Designing a minibinder against a Synechococcus DUF3764 protein

The target was a DUF3764 domain-containing protein from an unclassified Synechococcus, and the sequence used may be only one domain of it. The binder was a helical minibinder of 63 residues.

Target sequence: MSVLVMTVTTVITLKINVPFSEWVKSFDSDLGAQRHAEFGIKPLYRGVSKADRSKIVVIHQAPEGAADAFIQKYGEWISSHGVDLSTAEVGEWLEE

Starting binder: MSKYEEFKDFMVENLGFTEEEAEKMPLEEMIDKVKSMIEILKRLFPNSPLTKELVEKMKKLLQ

Computed backbone of the complex, before any changes:
């Protein structure tokens, strides 16, 4: 093994300013899938808060650093579909 | 190179904008987006080398 690249599970919460069903169209789109795959990101879950319909959670599996690279490159695309990135909270978890 | 052109090039090269999108954006909006992205990335990925590098580039652009 010449390089150690850890797979992390990333739990992200965000606020959106569009209905969840509208945001889901972008998240589930072919373009969205291509852009996630570009960084090796496997989407595992997407959901909306029962208590606050403007709050969503996304769970990914990806190489360490991929979520950062994705947000750097595609942050405007993410925001254009109703996400307020200033509200984002990110937690990274190891699957050992 | 003008300030506008510096920001336009930065947005295309580093922040995923198309040339067409950047050409439609006024400089003040580009500045606001760069400032916002600095704060977002610093909060989300404070220990990432990729984040540290990009944040330093953005700070230089704003000076």
């Amino acid at each position: 093994m010449s390089v150690l690249v850890m797979t992390v599970t990333t739990v992200i919460t965000l606020k959106i300013n569009v209905p969840f069903s509208e945001w889901v169209k972008s998240f589930d789109s072919d373009l969205g899938a291509q852009r996630h795959a570009e960084f090796g990101i496997k989407p595992l879950y997407r959901g909306v808060s029962k208590a606050d319909r403007s709050k969503i959670v996304v769970i990914h599996q990806a190489p360490e650093g991929a979520a950062d690279a994705f947000i750097q490159k595609y942050g405007e695309w993410i925001s254009s579909h109703g996400v307020d990135l200033s509200t984002a909270e990110v937690g990274e978890w190891l699957e050992e | 190179m003008s300030k506008y052109e510096e920001f336009k090039d930065f947005m295309v090269e580093n922040l995923g904008f198309t040339e067409e999108e950047a050409e439609k954006m006024p400089l003040e909006e580009m500045i606001d987006k760069v400032k916002s992205m600095i704060e977002i990335l610093k909060r989300l990925f404070p220990n990432s080398p990729l984040t540290k590098e990009l944040v330093e580039k953005m700070k230089k652009l704003l000076q």

The site spanned a helical stretch of the target from A67 to E76, a short turn at L85 to T87, and A88 with the strand that follows it. The starting binder met it mainly with helix 3, helix 4 and the loop between them. All structures here were computer models, and every effect on binding was predicted by evaluating the modelled interface, with nothing measured. Each variant was built on the best design so far, called the current lead, and compared with it.

L41F/L54F ranked worse than the starting design. Both binder leucines had rested against the target's Q72, and with two phenylalanines there the model could not place the binder reliably. Two rings may have crowded that spot, though this variant could not separate their effects.

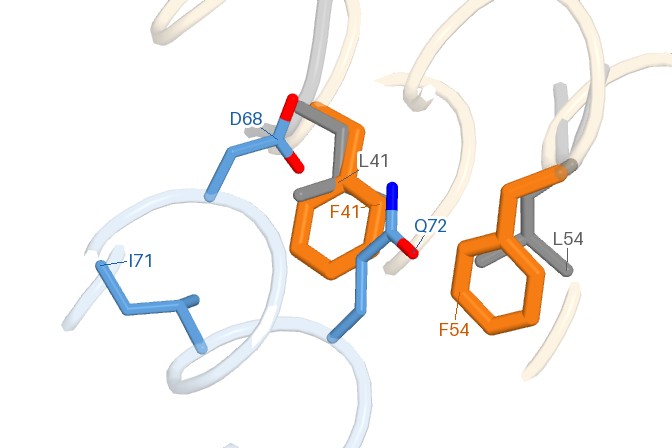
L41F/L54F beside target D68, I71 and Q72, with old side chains in gray, new ones in orange and target residues in blue. In every panel, a dashed line is a polar contact in that particular model; the text counts only contacts that most of the models share.

F45Y/L50P ranked better and became the current lead. Binder F45 had packed against target A67, D68 and I71, whereas Y45 kept the first two and reached V90 in place of I71. At the start of helix 4, L50 had made a backbone hydrogen bond to target Q72, while P50 only grazed D68 and Q72 in this model. Tyrosine keeps the ring and adds a hydroxyl suited to a partly polar surface, and proline can stiffen a helix's first turn. Either could have supplied the gain.

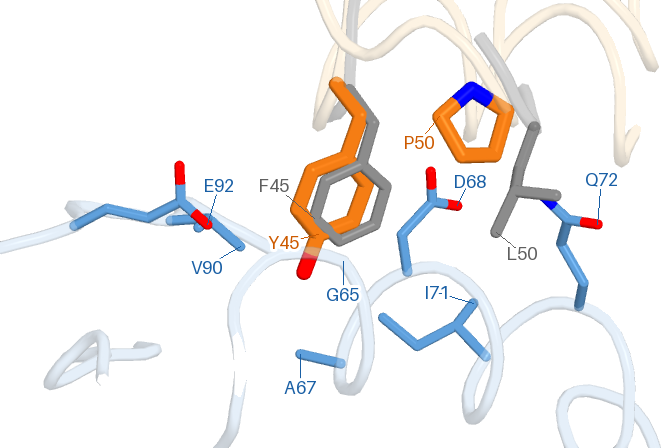
F45Y/L50P with target G65, A67, D68, I71, Q72, V90 and E92.

R43E ranked far worse than the new lead. Binder R43 had donated hydrogen bonds to the target backbone at L85, S86 and A88 and formed a salt bridge with E89. Glutamate cannot donate those bonds and would bring a negative charge toward E89, which probably explains why no dependable binding mode emerged.

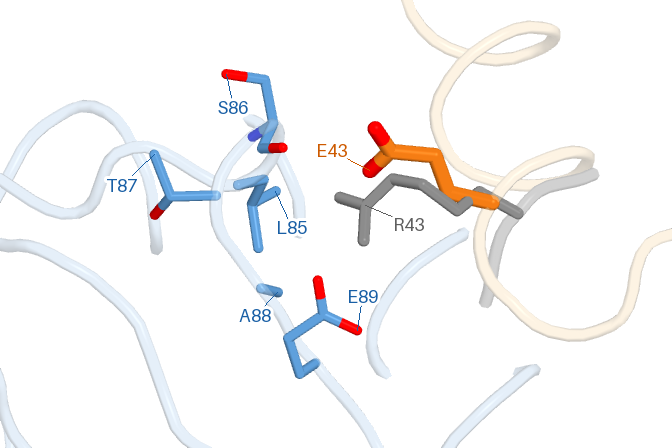
R43E laid onto the earlier pose, near target L85 through E89.

L15Q/R43L also ranked far worse, leaving the binder's position uncertain. Binder L15 had only brushed target Q72 and K73, so the more obvious loss was the arginine's polar network, which leucine cannot replace. A cost from the glutamine could not be excluded.

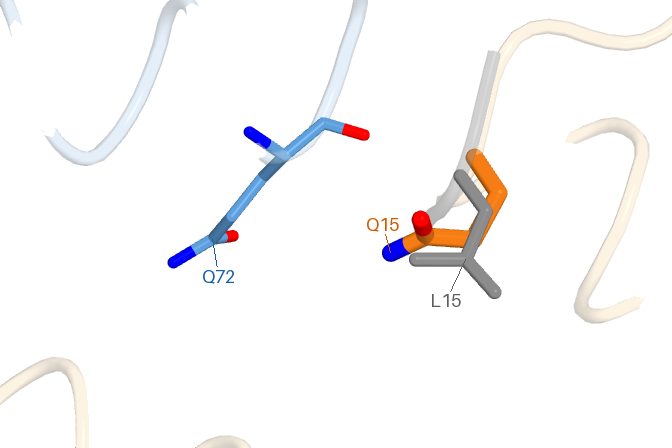
L15Q laid onto the earlier pose, next to target Q72.

With M11L the design ranked better, and the change was carried forward. Neither methionine nor leucine at this position in binder helix 1 made steady contact with the target, so the contacts did not explain the gain. The less flexible leucine may have helped the binder's own packing.

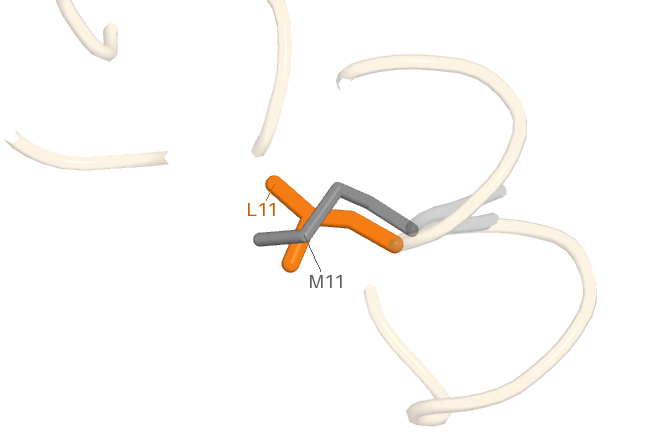
M11L, with no target residue close enough to be drawn.

Y45L ranked far worse. The binder's tyrosine had lain against target A67, D68 and V90, and the leucine version had no convincing fit. A shorter, branched side chain probably could not span the helix and strand as the flat ring did.

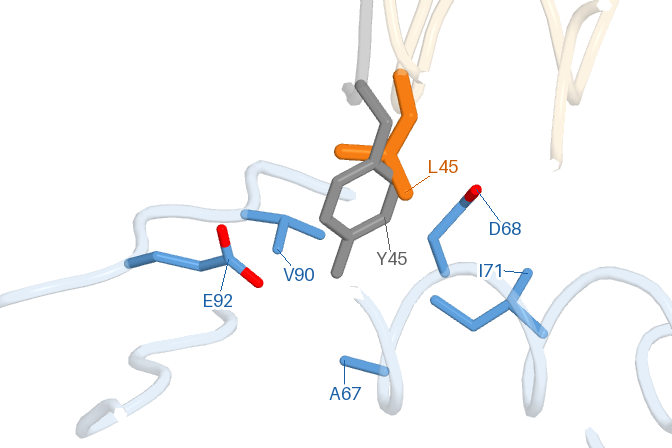
Y45L among target A67, D68, I71, V90 and E92.

For L44A the ranking was again far worse. Binder L44 had covered target A88 and V90, a small nonpolar patch where the strand begins. Trimming it to a methyl group presumably left that patch uncovered, and the model no longer settled on a complex.

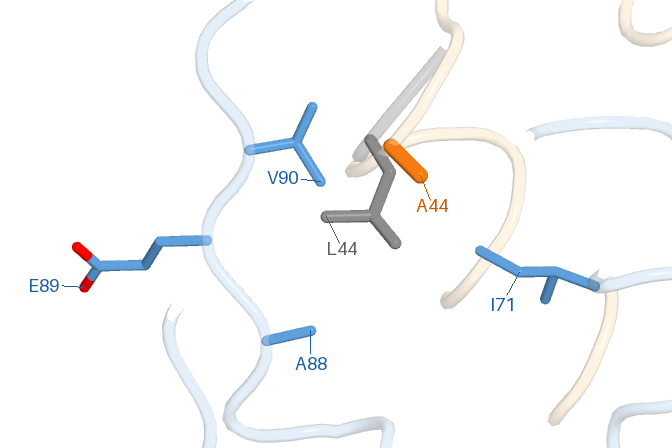
L44A laid onto the earlier pose, facing target I71, A88, E89 and V90.

S48L ranked far worse too. From the loop before helix 4, binder S48 had both touched target D68 and hydrogen-bonded to it. Leucine removed the hydroxyl and offered nonpolar bulk to a carboxylate, a likely reason the binding mode became doubtful.

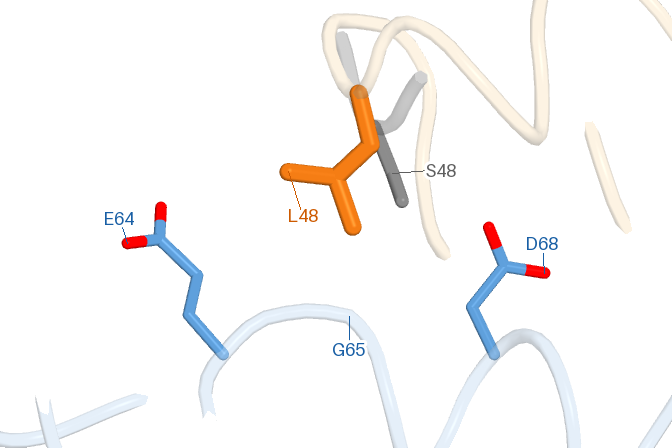
S48L laid onto the earlier pose, near target E64, G65 and D68.

The pair I40F/Y45M ranked far worse than the current lead and gave no reliable placement. Binder I40 had sat against target L85 and S86, where phenylalanine may have been too large. Methionine, meanwhile, took away the ring that had covered target A67, D68 and V90. That loss would agree with Y45L, but neither change was tested alone.

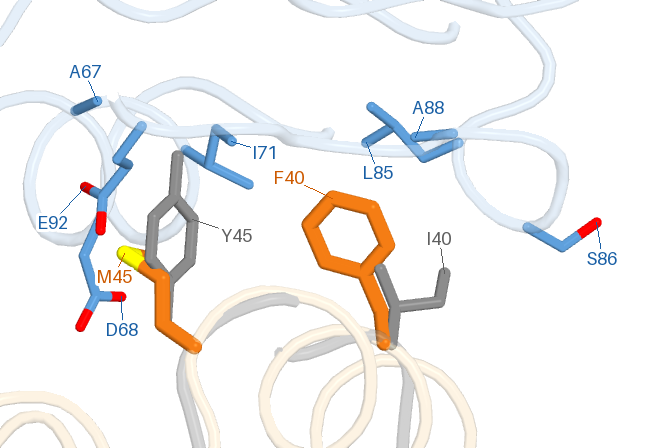
I40F/Y45M laid onto the earlier pose, with target A67, D68, I71, L85, S86, A88 and E92.

G16L ranked far worse. Binder G16 had been only in glancing contact with target Q72 and K73, yet the leucine version could not be positioned with confidence. Glycine allows backbone angles that other residues resist and lets a loop approach closely, so the loop's shape or clearance may have suffered.

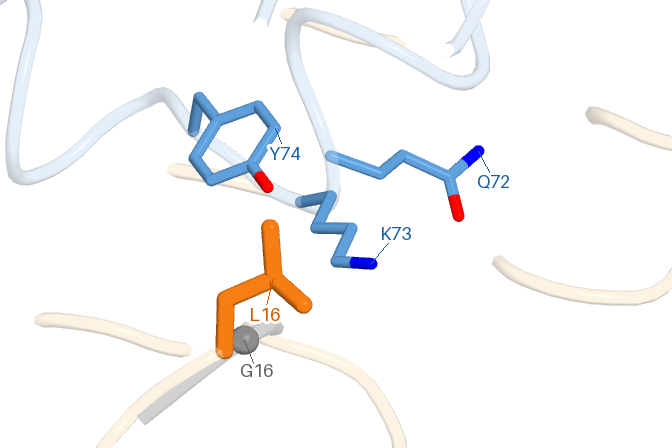
G16L laid onto the earlier pose, beside target Q72, K73 and Y74.

R43V ranked far worse, with no trustworthy complex. In the current lead, binder R43 had hydrogen-bonded to the target backbone at S86 and A88, which valine is too short and nonpolar to do. Glutamate, leucine and valine all lacked a long hydrogen-bond donor, suggesting that this was what the position needed.

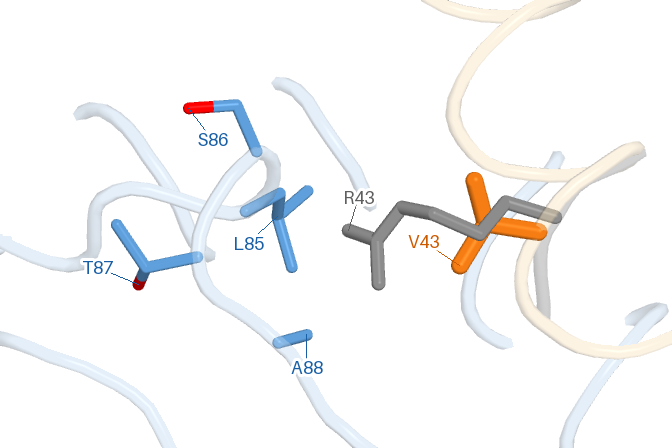
R43V laid onto the earlier pose, near target L85, S86, T87 and A88.

Changing helix 4 with L54Q gave a design that ranked far worse. Binder L54 had packed against target Q72, and although two glutamines could in principle hydrogen-bond, no well-defined interface formed. The leucine probably provided a nonpolar surface for the stem of Q72, and it may also have supported the binder's fold.

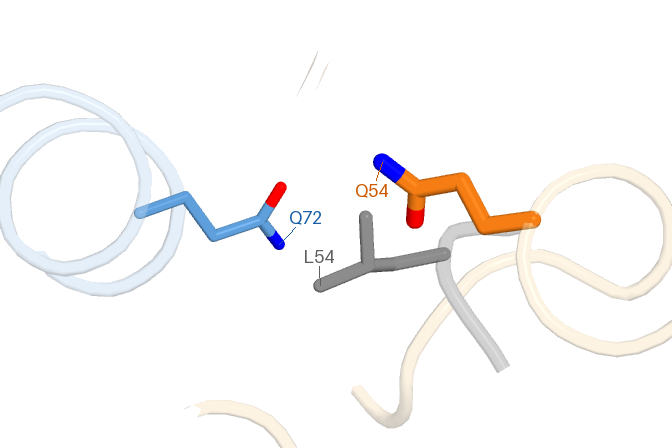
L54Q laid onto the earlier pose, next to target Q72.

P50F ranked far worse. In the current lead, binder P50 had rested on target D68 and made a backbone hydrogen bond to Q72. F50 kept that bond but packed against G65 instead. Elsewhere, binder G16 gained a backbone hydrogen bond with target K73, while binder L41 lost contact with target I71. The large ring seemed to have shifted the binder, and the extra bond did not compensate.

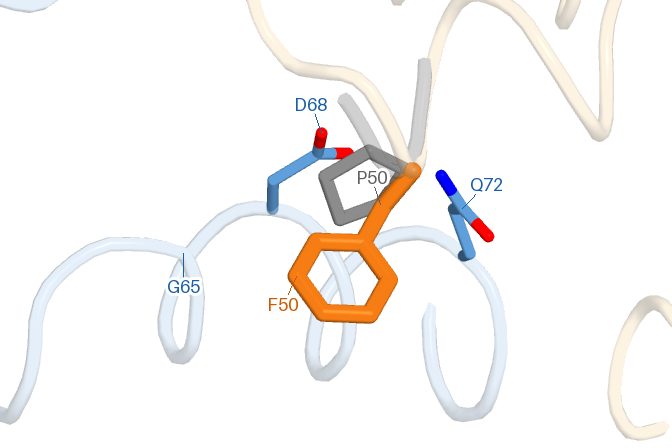
P50F with target G65, D68 and Q72.

F17N/L54N ranked far worse. Binder F17 had leaned on target E76 and L54 on Q72, and with asparagine at both positions the binder's placement was unresolved. Small polar side chains probably gave up too much packing along the target helix, though the share due to each was unknown.

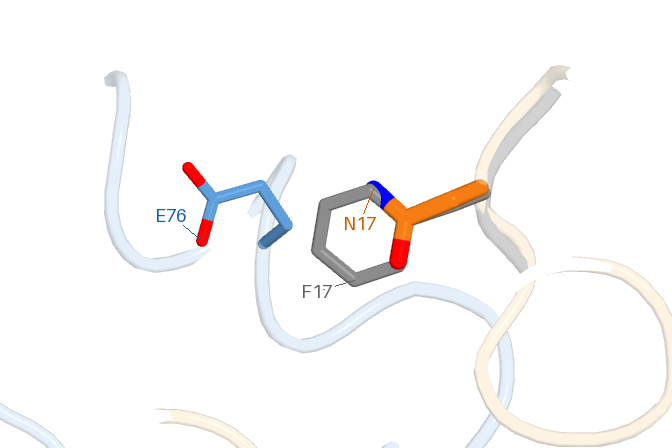
F17N laid onto the earlier pose, near target E76.

L41Y/P50T likewise ranked far worse and lacked a credible binding mode. Binder L41 had fitted against target I71 and Q72, where tyrosine may have been too bulky, as phenylalanine may have been earlier. Threonine also removed the rigid proline ring that had lain on target D68. Either change could have been responsible.

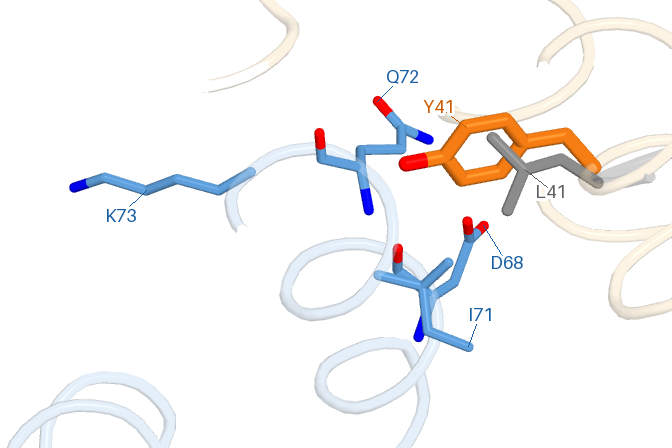
L41Y laid onto the earlier pose, among target D68, I71, Q72 and K73.

L54F, this time alone, ranked far worse. The phenylalanine still touched target Q72, and new hydrogen bonds joined binder G16 and R43 to the target backbone at K73 and L85, respectively. However, binder I40 came away from target S86 and binder P50 from target D68. The larger side chain apparently disturbed packing elsewhere on the interface, so keeping the local contact was not enough.

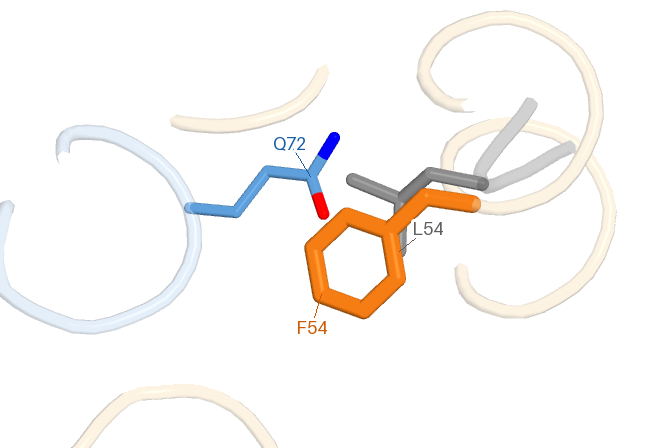
L54F against target Q72.

The combination L44W/T51Y ranked far worse, and its modelled complex was unreliable. Tryptophan was probably oversized for the patch at target A88 and V90 that binder L44 had covered. Binder T51 had hydrogen-bonded to target D68 through both backbone and side chain, and tyrosine would hold its hydroxyl much farther out. The two possible costs could not be told apart.

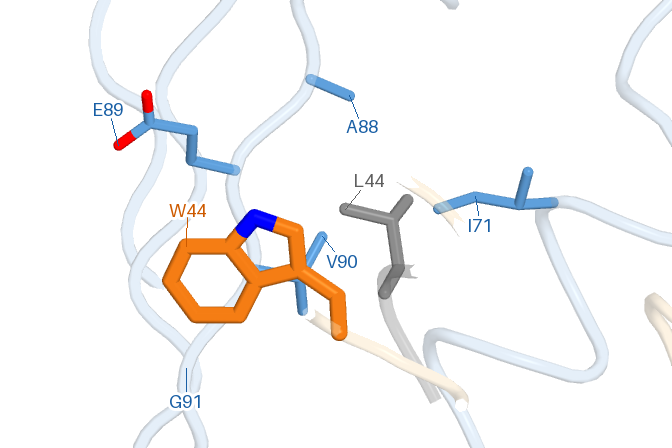
L44W with target I71, A88, E89, V90 and G91.

P50A/L54Y ranked far worse and produced no clear placement. Alanine offered less surface to target D68 than binder P50 had, and tyrosine put a ring against target Q72 where binder L54 had been. The result was consistent with L54F, although the alanine may have contributed.

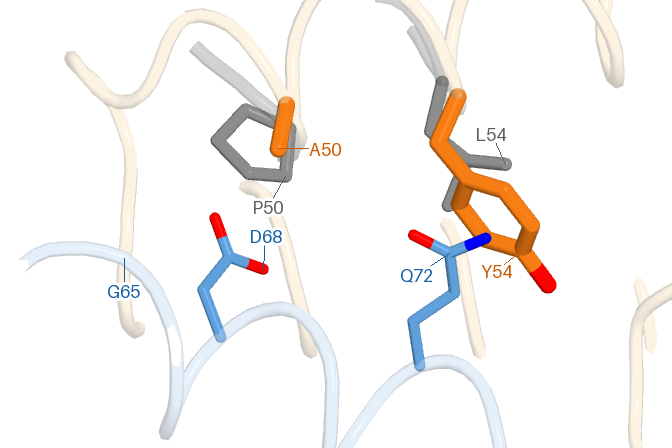
P50A/L54Y beside target G65, D68 and Q72.

L44I ranked better and was kept. Binder I44 covered target A88 and V90 just as the leucine had, and binder P50 gained a contact with target G65. Isoleucine has the same size as leucine but branches nearer the backbone, which may have seated the binder more snugly. Together with the alanine and tryptophan variants, this suggested that the position suited a medium-sized aliphatic side chain.

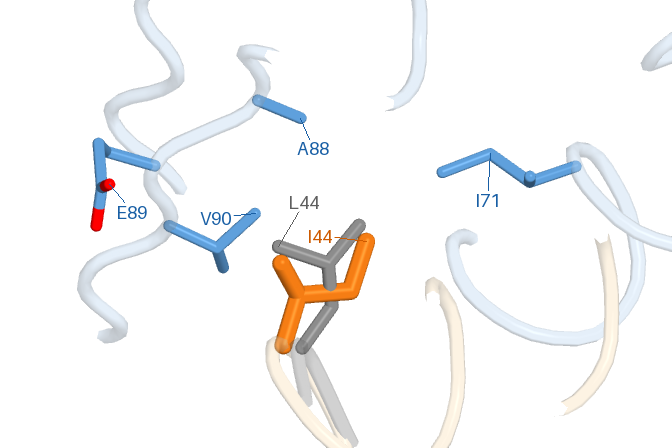
L44I facing target I71, A88, E89 and V90.

The best design overall was therefore M11L/L44I/F45Y/L50P. It ranked far better than the start, and its interface was predicted with confidence.

Final binder: MSKYEEFKDFLVENLGFTEEEAEKMPLEEMIDKVKSMIEILKRIYPNSPPTKELVEKMKKLLQ

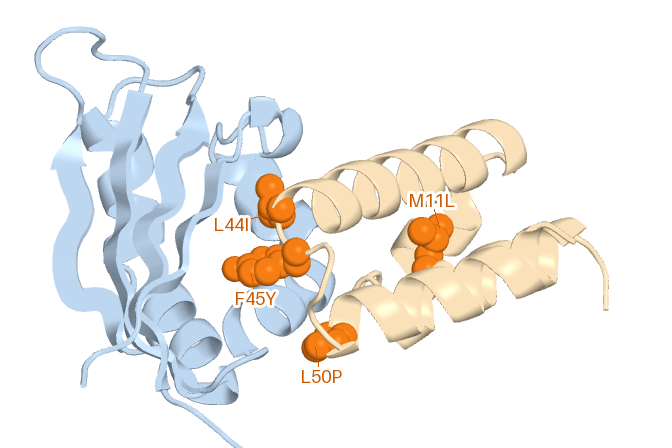
The final complex, with the target in pale blue, the binder in pale orange and the side chains that differ from the start as orange spheres.

The predictions favored a binder that paired close-fitting nonpolar side chains with two polar anchors. One anchor was binder R43, which reached the target backbone at S86 and A88 and, in the final model, paired with E89. The other was the small hydroxyl pair S48 and T51 on target D68, with direct evidence for S48 only. Between the anchors, the models preferred isoleucine at binder position 44 over target A88 and V90, and an aromatic ring at 45 across A67, D68 and V90. They favored leucine at 54 against target Q72, a compact proline at 50, glycine at 16 and leucine at 11, away from the interface. Binder I40 on target L85 and S86, L41 on I71 and Q72, L15 on Q72, and F17 and K33 on E76 completed the interface. These were never changed singly, and the K33 salt bridge was not tested at all.

The predictions argued against replacing R43, putting bulk at 16, 48 or 50, shrinking 44, removing the ring at 45, or making 54 polar or aromatic. Every variant that introduced a ring in place of a nonaromatic side chain ranked worse, even when it gained hydrogen bonds elsewhere.